A helical protein surface that mixes charged and nonpolar side chains poses a chemical problem: a binder must cover the greasy patches without stranding a charge away from both water and a partner. Here the surface belongs to a cytoplasmic protein from the Telluria group, and the binder is an antibody Fv.

Target: MKTEVAQELSNQLSDILGQLDNSVRLVMENCKEEEFHSFREGIGKVMGALVLDVMEPLYATNPEVKPADYA

Starting design: VH: QVQLQESGAEVMKPGASVKISCKATGYYDYGKNIEWVKQRPGHGLEWIGEIYLRWGGKYYNEKFKGKATFTADTSSNTAYMQLSSLTSEDSAVYYCAREVFTITYWGQGTTLTVSS VL: DIELTQSPATLSVTPGDSVSLSCRASQSVGDSLHWYQQKSHESPRLLIKYASESVSGIPSRFSGSGSGTDFTLSINSVETEDFGMYFCQQTYSLPLTFGGGTKLEIK

All structures and outcomes here come from computation, and none is measured in an experiment. The prefixes H: and L: mark the binder's heavy and light chains, and unprefixed residues are the target's. Numbering runs sequentially along each chain, not by an antibody scheme.

The first candidate is H:G57L + H:F101E + L:T91K. H:Gly57 grazes Met28, H:Phe101 rests against Met47, Gly48, Val51 and Leu52, and L:Thr91 hydrogen-bonds to His37 and Glu41. Following these edits, the binder is predicted to bind far less tightly than the starting design. No reliable pose emerges. A carboxylate on a nonpolar patch is a plausible cause, but any of the three edits could contribute.

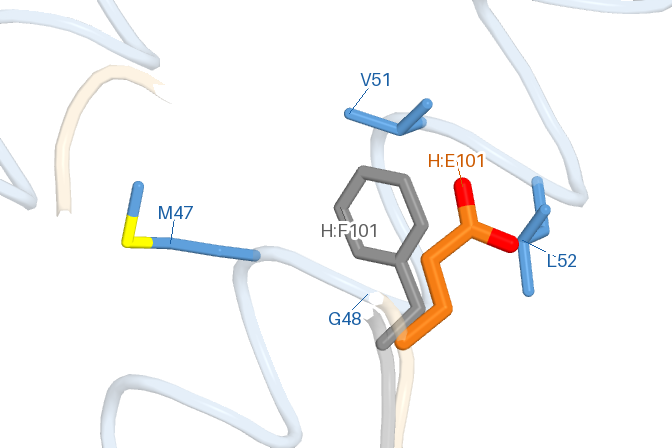
H:F101E laid onto the earlier pose near Met47, Gly48, Val51 and Leu52, with the old side chain gray, the new one orange and target residues blue. Dashes in these pictures mark polar contacts in a single prediction; the description keeps to bonds found in a majority of the models.

Next, H:D29K reverses a charge in CDR-H1, where H:Asp29 has no lasting contact. Against the starting design, the prediction is better, and the edit is kept. H:Lys29 forms a backbone-to-backbone hydrogen bond with Ala71. That bond needs no particular side chain, so the benefit may lie in placing a positive charge near Asp69.

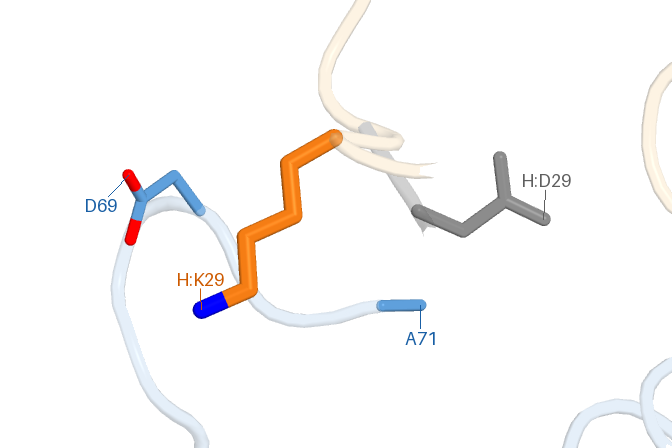
H:D29K with Asp69 and Ala71.

In H:Y27W + H:G31L + H:E99R, the old residues do little: H:Tyr27 brushes Asp69 and Tyr70, H:Gly31 brushes Asp21, and H:Glu99 in CDR-H3 has no steady partner. Modelled association is favored over the best design so far, and all three edits carry forward. H:Trp27 only grazes Ala71. H:Leu31 covers Val24 and Met47 and makes a backbone hydrogen bond to Asp21. H:Arg99 forms a salt bridge with Glu41 and, despite their like charges, a backbone hydrogen bond to Arg40. Added burial and charge pairing probably outweigh the loss of Glu41's hydrogen bonds to L:Ser32 and L:Tyr50.

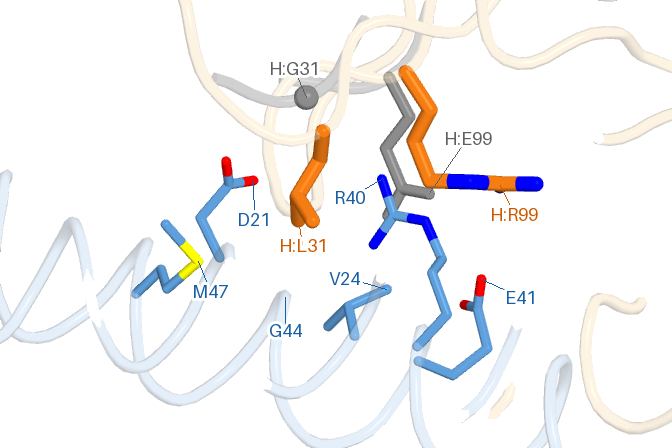
H:G31L + H:E99R with Asp21, Val24, Arg40, Glu41 and Met47.

H:G57D + L:D31Y changes the CDR-H2 glycine beside Met28 and a CDR-L1 aspartate that pairs with Lys45. The computed effect on target engagement is a large reduction, with no dependable pose. Losing the salt bridge may matter. Both candidates that replace H:Gly57 also fare badly, suggesting little room there, although neither isolates it.

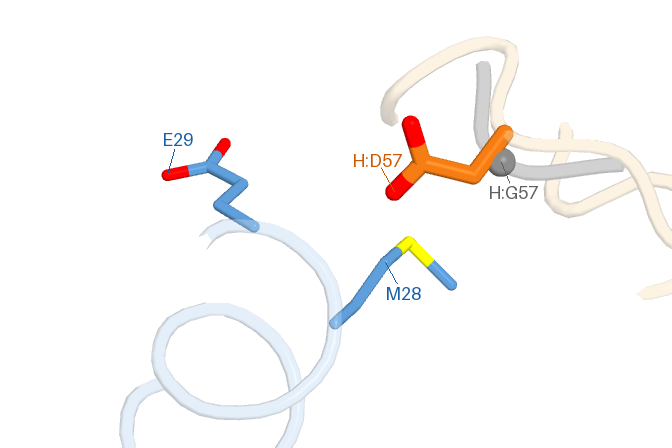
H:G57D laid onto the earlier pose near Met28 and Glu29.

Now consider H:Y28T + H:Y30R + L:S93Q. H:Tyr30 lies against Leu17, Asp21 and Met47, while H:Tyr28 just reaches Val51 and Ala71, and L:Ser93 just reaches His37. This binder is expected to bind far less tightly than the best design so far. It cannot be placed with confidence. Trading a well-packed ring for a charge at H:30 is the likeliest cause, though it is not tested alone.

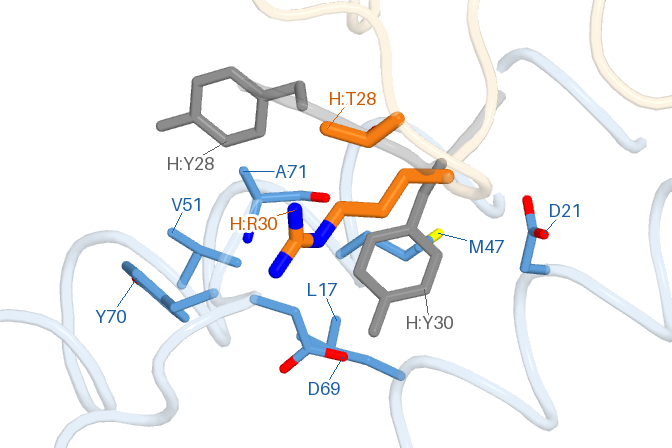
H:Y28T + H:Y30R laid onto the earlier pose near Leu17, Asp21, Met47, Val51 and Ala71.

H:F101Y adds a hydroxyl to the CDR-H3 residue that covers Met47, Gly48 and Val51 and makes a backbone hydrogen bond to Arg40. Compared with the best design so far, the prediction is worse. Tyrosine keeps the packing but loses that bond. Accommodating a polar tip in nonpolar surroundings may shift the loop.

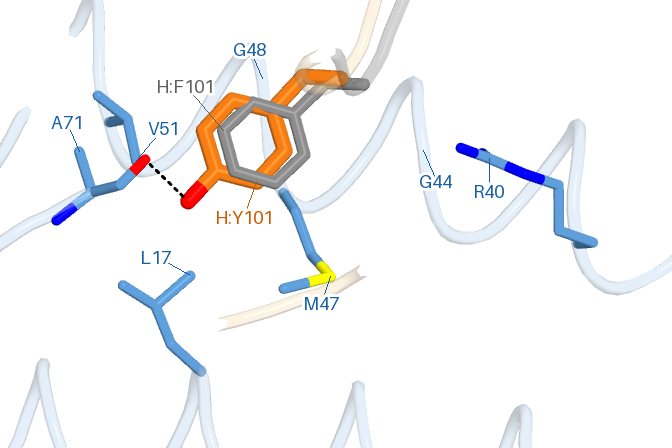
H:F101Y with Leu17, Arg40, Met47, Gly48 and Val51.

L:Y92D replaces a CDR-L3 tyrosine that skims His37. For this binder, predicted association is disfavored relative to the best design so far. Aspartate skims His37 too, and L:Tyr50 regains its hydrogen bond to Glu41, so the contacts do not explain the decline.

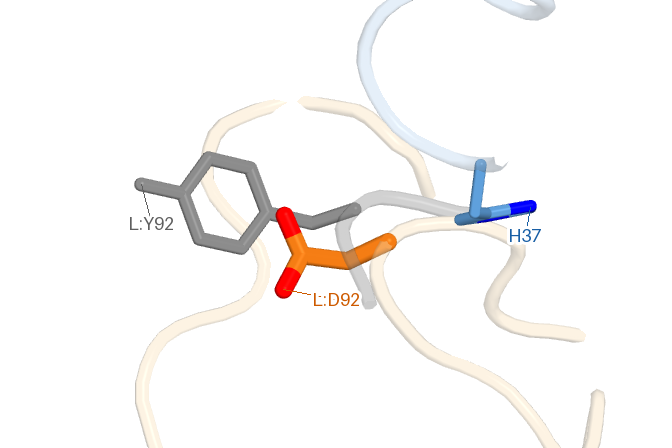
L:Y92D with His37.

H:W27Y + H:K29D + H:N33D undoes two earlier edits and adds an acid to CDR-H1. Beforehand, H:Trp27 grazes Ala71, H:Lys29 has a salt bridge with Asp69, and H:Asn33 has no stable contact. The modelled effect is reduced engagement, so the edits are dropped. H:Tyr27 settles against Ala71 and H:Asp33 pairs with Arg40, but H:Asp29 loses touch with the target. That loss may dominate, which fits the earlier single edit at H:29. A new salt bridge does not guarantee a net gain.

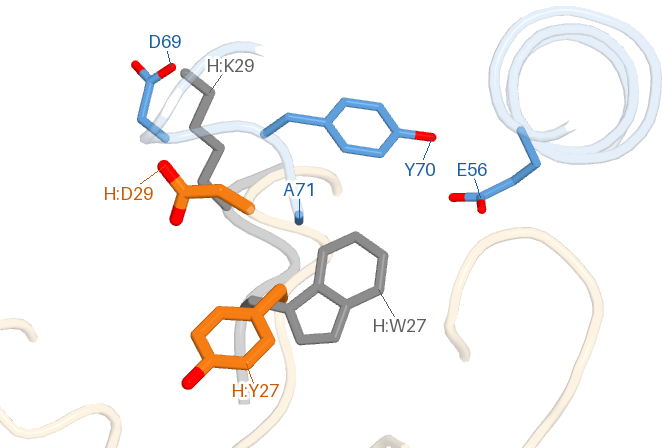
H:W27Y + H:K29D with Glu56, Asp69, Tyr70 and Ala71.

H:F101I swaps the ring over Met47, Gly48 and Val51 for a branched aliphatic chain. Following this edit, binding is predicted to be much weaker than in the best design so far. Isoleucine retains only Gly48, and H:Tyr30, H:Tyr59 and H:Thr102 each lose some packing, although hydrogen bonds appear elsewhere. Hydrophobicity alone seems insufficient: the patch apparently suits the reach and flat face of an unsubstituted ring.

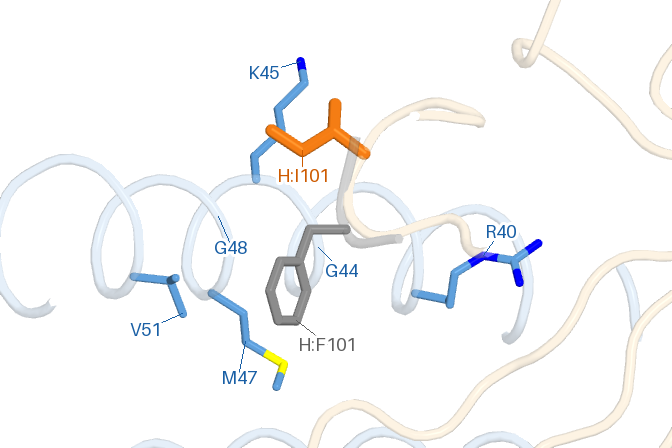
H:F101I with Arg40, Gly44, Met47, Gly48 and Val51.

L:T91H alters a CDR-L3 residue with a backbone hydrogen bond to His37. The computed result is about equivalent to the best design so far, which stays. Histidine keeps the bond and leans on His37 and Glu41, while L:Asp31 loses its salt bridge with Lys45. The gains and losses may cancel.

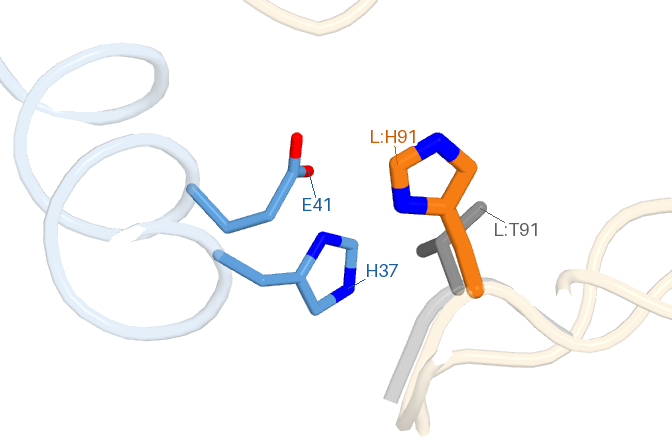
L:T91H with His37 and Glu41.

H:K32L removes a CDR-H1 charge that has no persistent contact with the target. Predicted association is favored, making this the best design so far. Leucine has no steady contact either, but H:Trp27 now meets Val51 and H:Leu31 presses against Asp21. The benefit is probably indirect, through the way the loop sits.

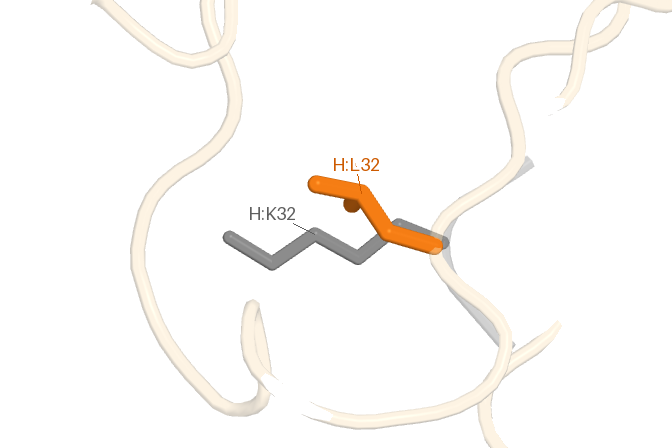
H:K32L, with no target residue close enough to draw.

With L:Y50F + L:L94H, the old CDR-L2 tyrosine hydrogen-bonds to Glu41 and lies along Lys45, and the old CDR-L3 leucine contacts Glu33 and His37. Modelled engagement is comparable to the best design so far, and neither edit is kept. L:Phe50 retains only Lys45, while L:His94 keeps leucine's partners and hydrogen-bonds to both. These bonds may offset the one lost to Glu41, along with packing that H:Trp27 loses at Val51 and Tyr70.

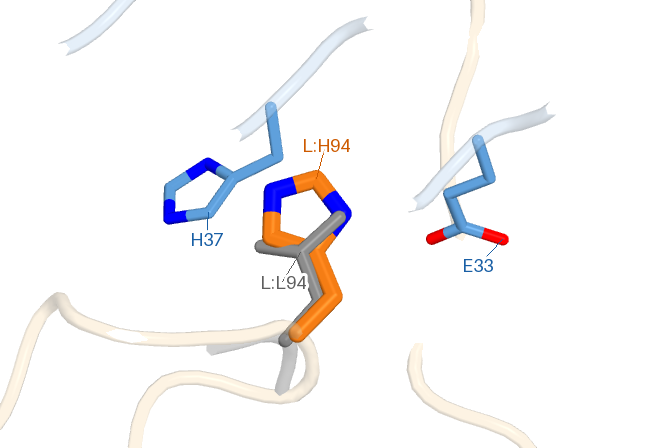
L:L94H with Glu33 and His37.

H:Y28L + L:S93E edits the rim, where H:Tyr28 now lacks a steady contact and L:Ser93 lightly touches His37. This binder is expected to bind more tightly than the best design so far, and both edits stay. The new residues touch no more than the old ones, so the contacts leave the gain unexplained, and neither edit can be credited alone.

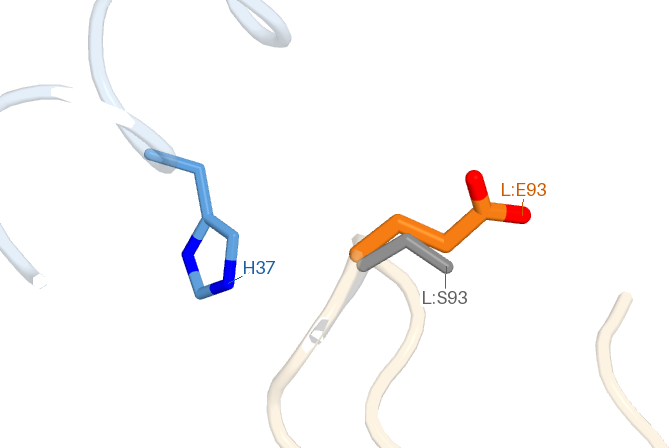
L:S93E with His37.

H:L31M + H:W55T replaces the leucine against Asp21, Val24 and Met47 and the CDR-H2 tryptophan spanning Asp21, Val24, Arg25 and Met28. Set against the best design so far, the prediction is worse. Methionine keeps most of leucine's contacts and adds Arg40, whereas threonine reaches only Arg25 and Met28. H:Tyr59 also loses Met28, and H:Phe101 its bond to Arg40. Removing the broad indole is the likelier cause, though the edits are not separated.

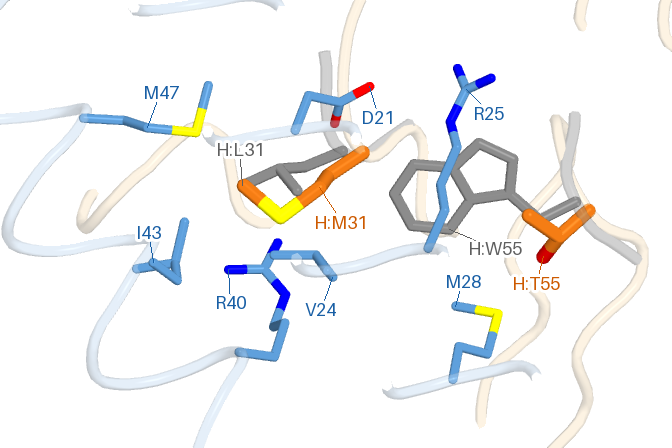
H:L31M + H:W55T with Asp21, Val24, Arg25, Met28, Arg40 and Met47.

H:R99Y exchanges the arginine that pairs with Glu41 and meets Arg40 through packing and a backbone hydrogen bond. The computed effect is reduced engagement relative to the best design so far. Tyrosine rests on Arg40 and Gly44 but makes neither polar interaction. Glu41 gains a hydrogen bond from L:Thr91, which probably cannot replace a charged partner.

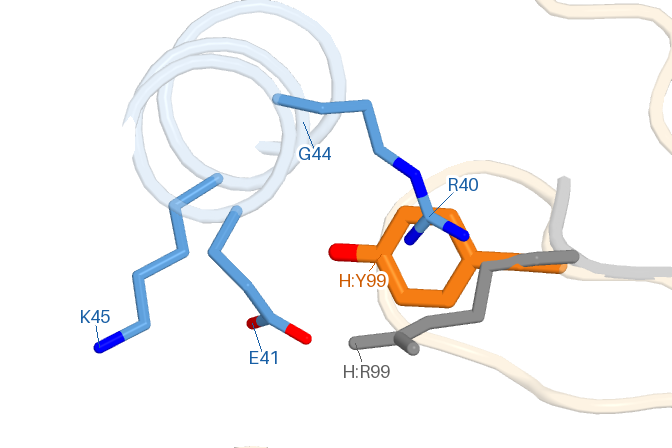
H:R99Y with Arg40, Glu41, Gly44 and Lys45.

The best design overall carries H:Y27W + H:Y28L + H:D29K + H:G31L + H:K32L + H:E99R + L:S93E. It has a confidently modelled interface and is predicted to bind far better than the starting design.

Final design: VH: QVQLQESGAEVMKPGASVKISCKATGWLKYLLNIEWVKQRPGHGLEWIGEIYLRWGGKYYNEKFKGKATFTADTSSNTAYMQLSSLTSEDSAVYYCARRVFTITYWGQGTTLTVSS VL: DIELTQSPATLSVTPGDSVSLSCRASQSVGDSLHWYQQKSHESPRLLIKYASESVSGIPSRFSGSGSGTDFTLSINSVETEDFGMYFCQQTYELPLTFGGGTKLEIK

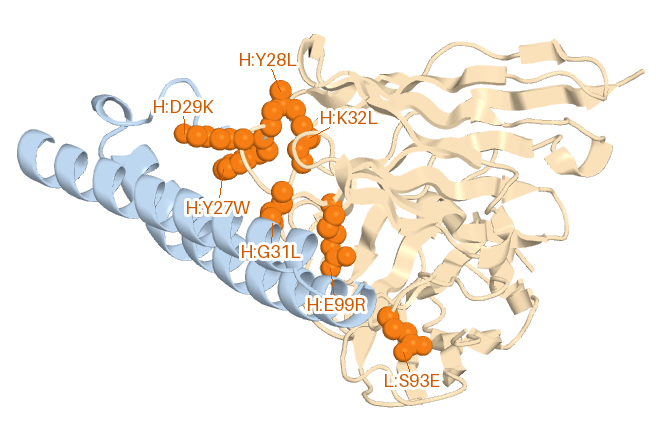
The whole final complex, with the target pale blue, the binder pale orange and side chains that differ from the start as orange spheres.

The predictions favor a binder that covers this target's nonpolar surface with large heavy-chain side chains. The clearest preference is phenylalanine at H:101, over Met47, Gly48 and Val51. H:Tyr30, H:Leu31 and H:Trp55 extend the cover across Leu17, Val24 and Met28, although their support comes from combined edits. H:Tyr52 and H:Tyr59, never varied, add rings against Met28 and Phe36.

Around that core, the predictions favor complementary charges: lysine at H:29 for Asp69, arginine at H:99 for Glu41 and, less certainly, aspartate at L:31 for Lys45. Residues with little or no contact matter too, with leucine preferred to lysine at H:32 and tyrosine to aspartate at L:92, while L:50, L:91 and L:94 tolerate some change. The moves to avoid, by these predictions, are shrinking the core aromatics, making them more polar, and taking the positive partners away from Glu41 and Asp69.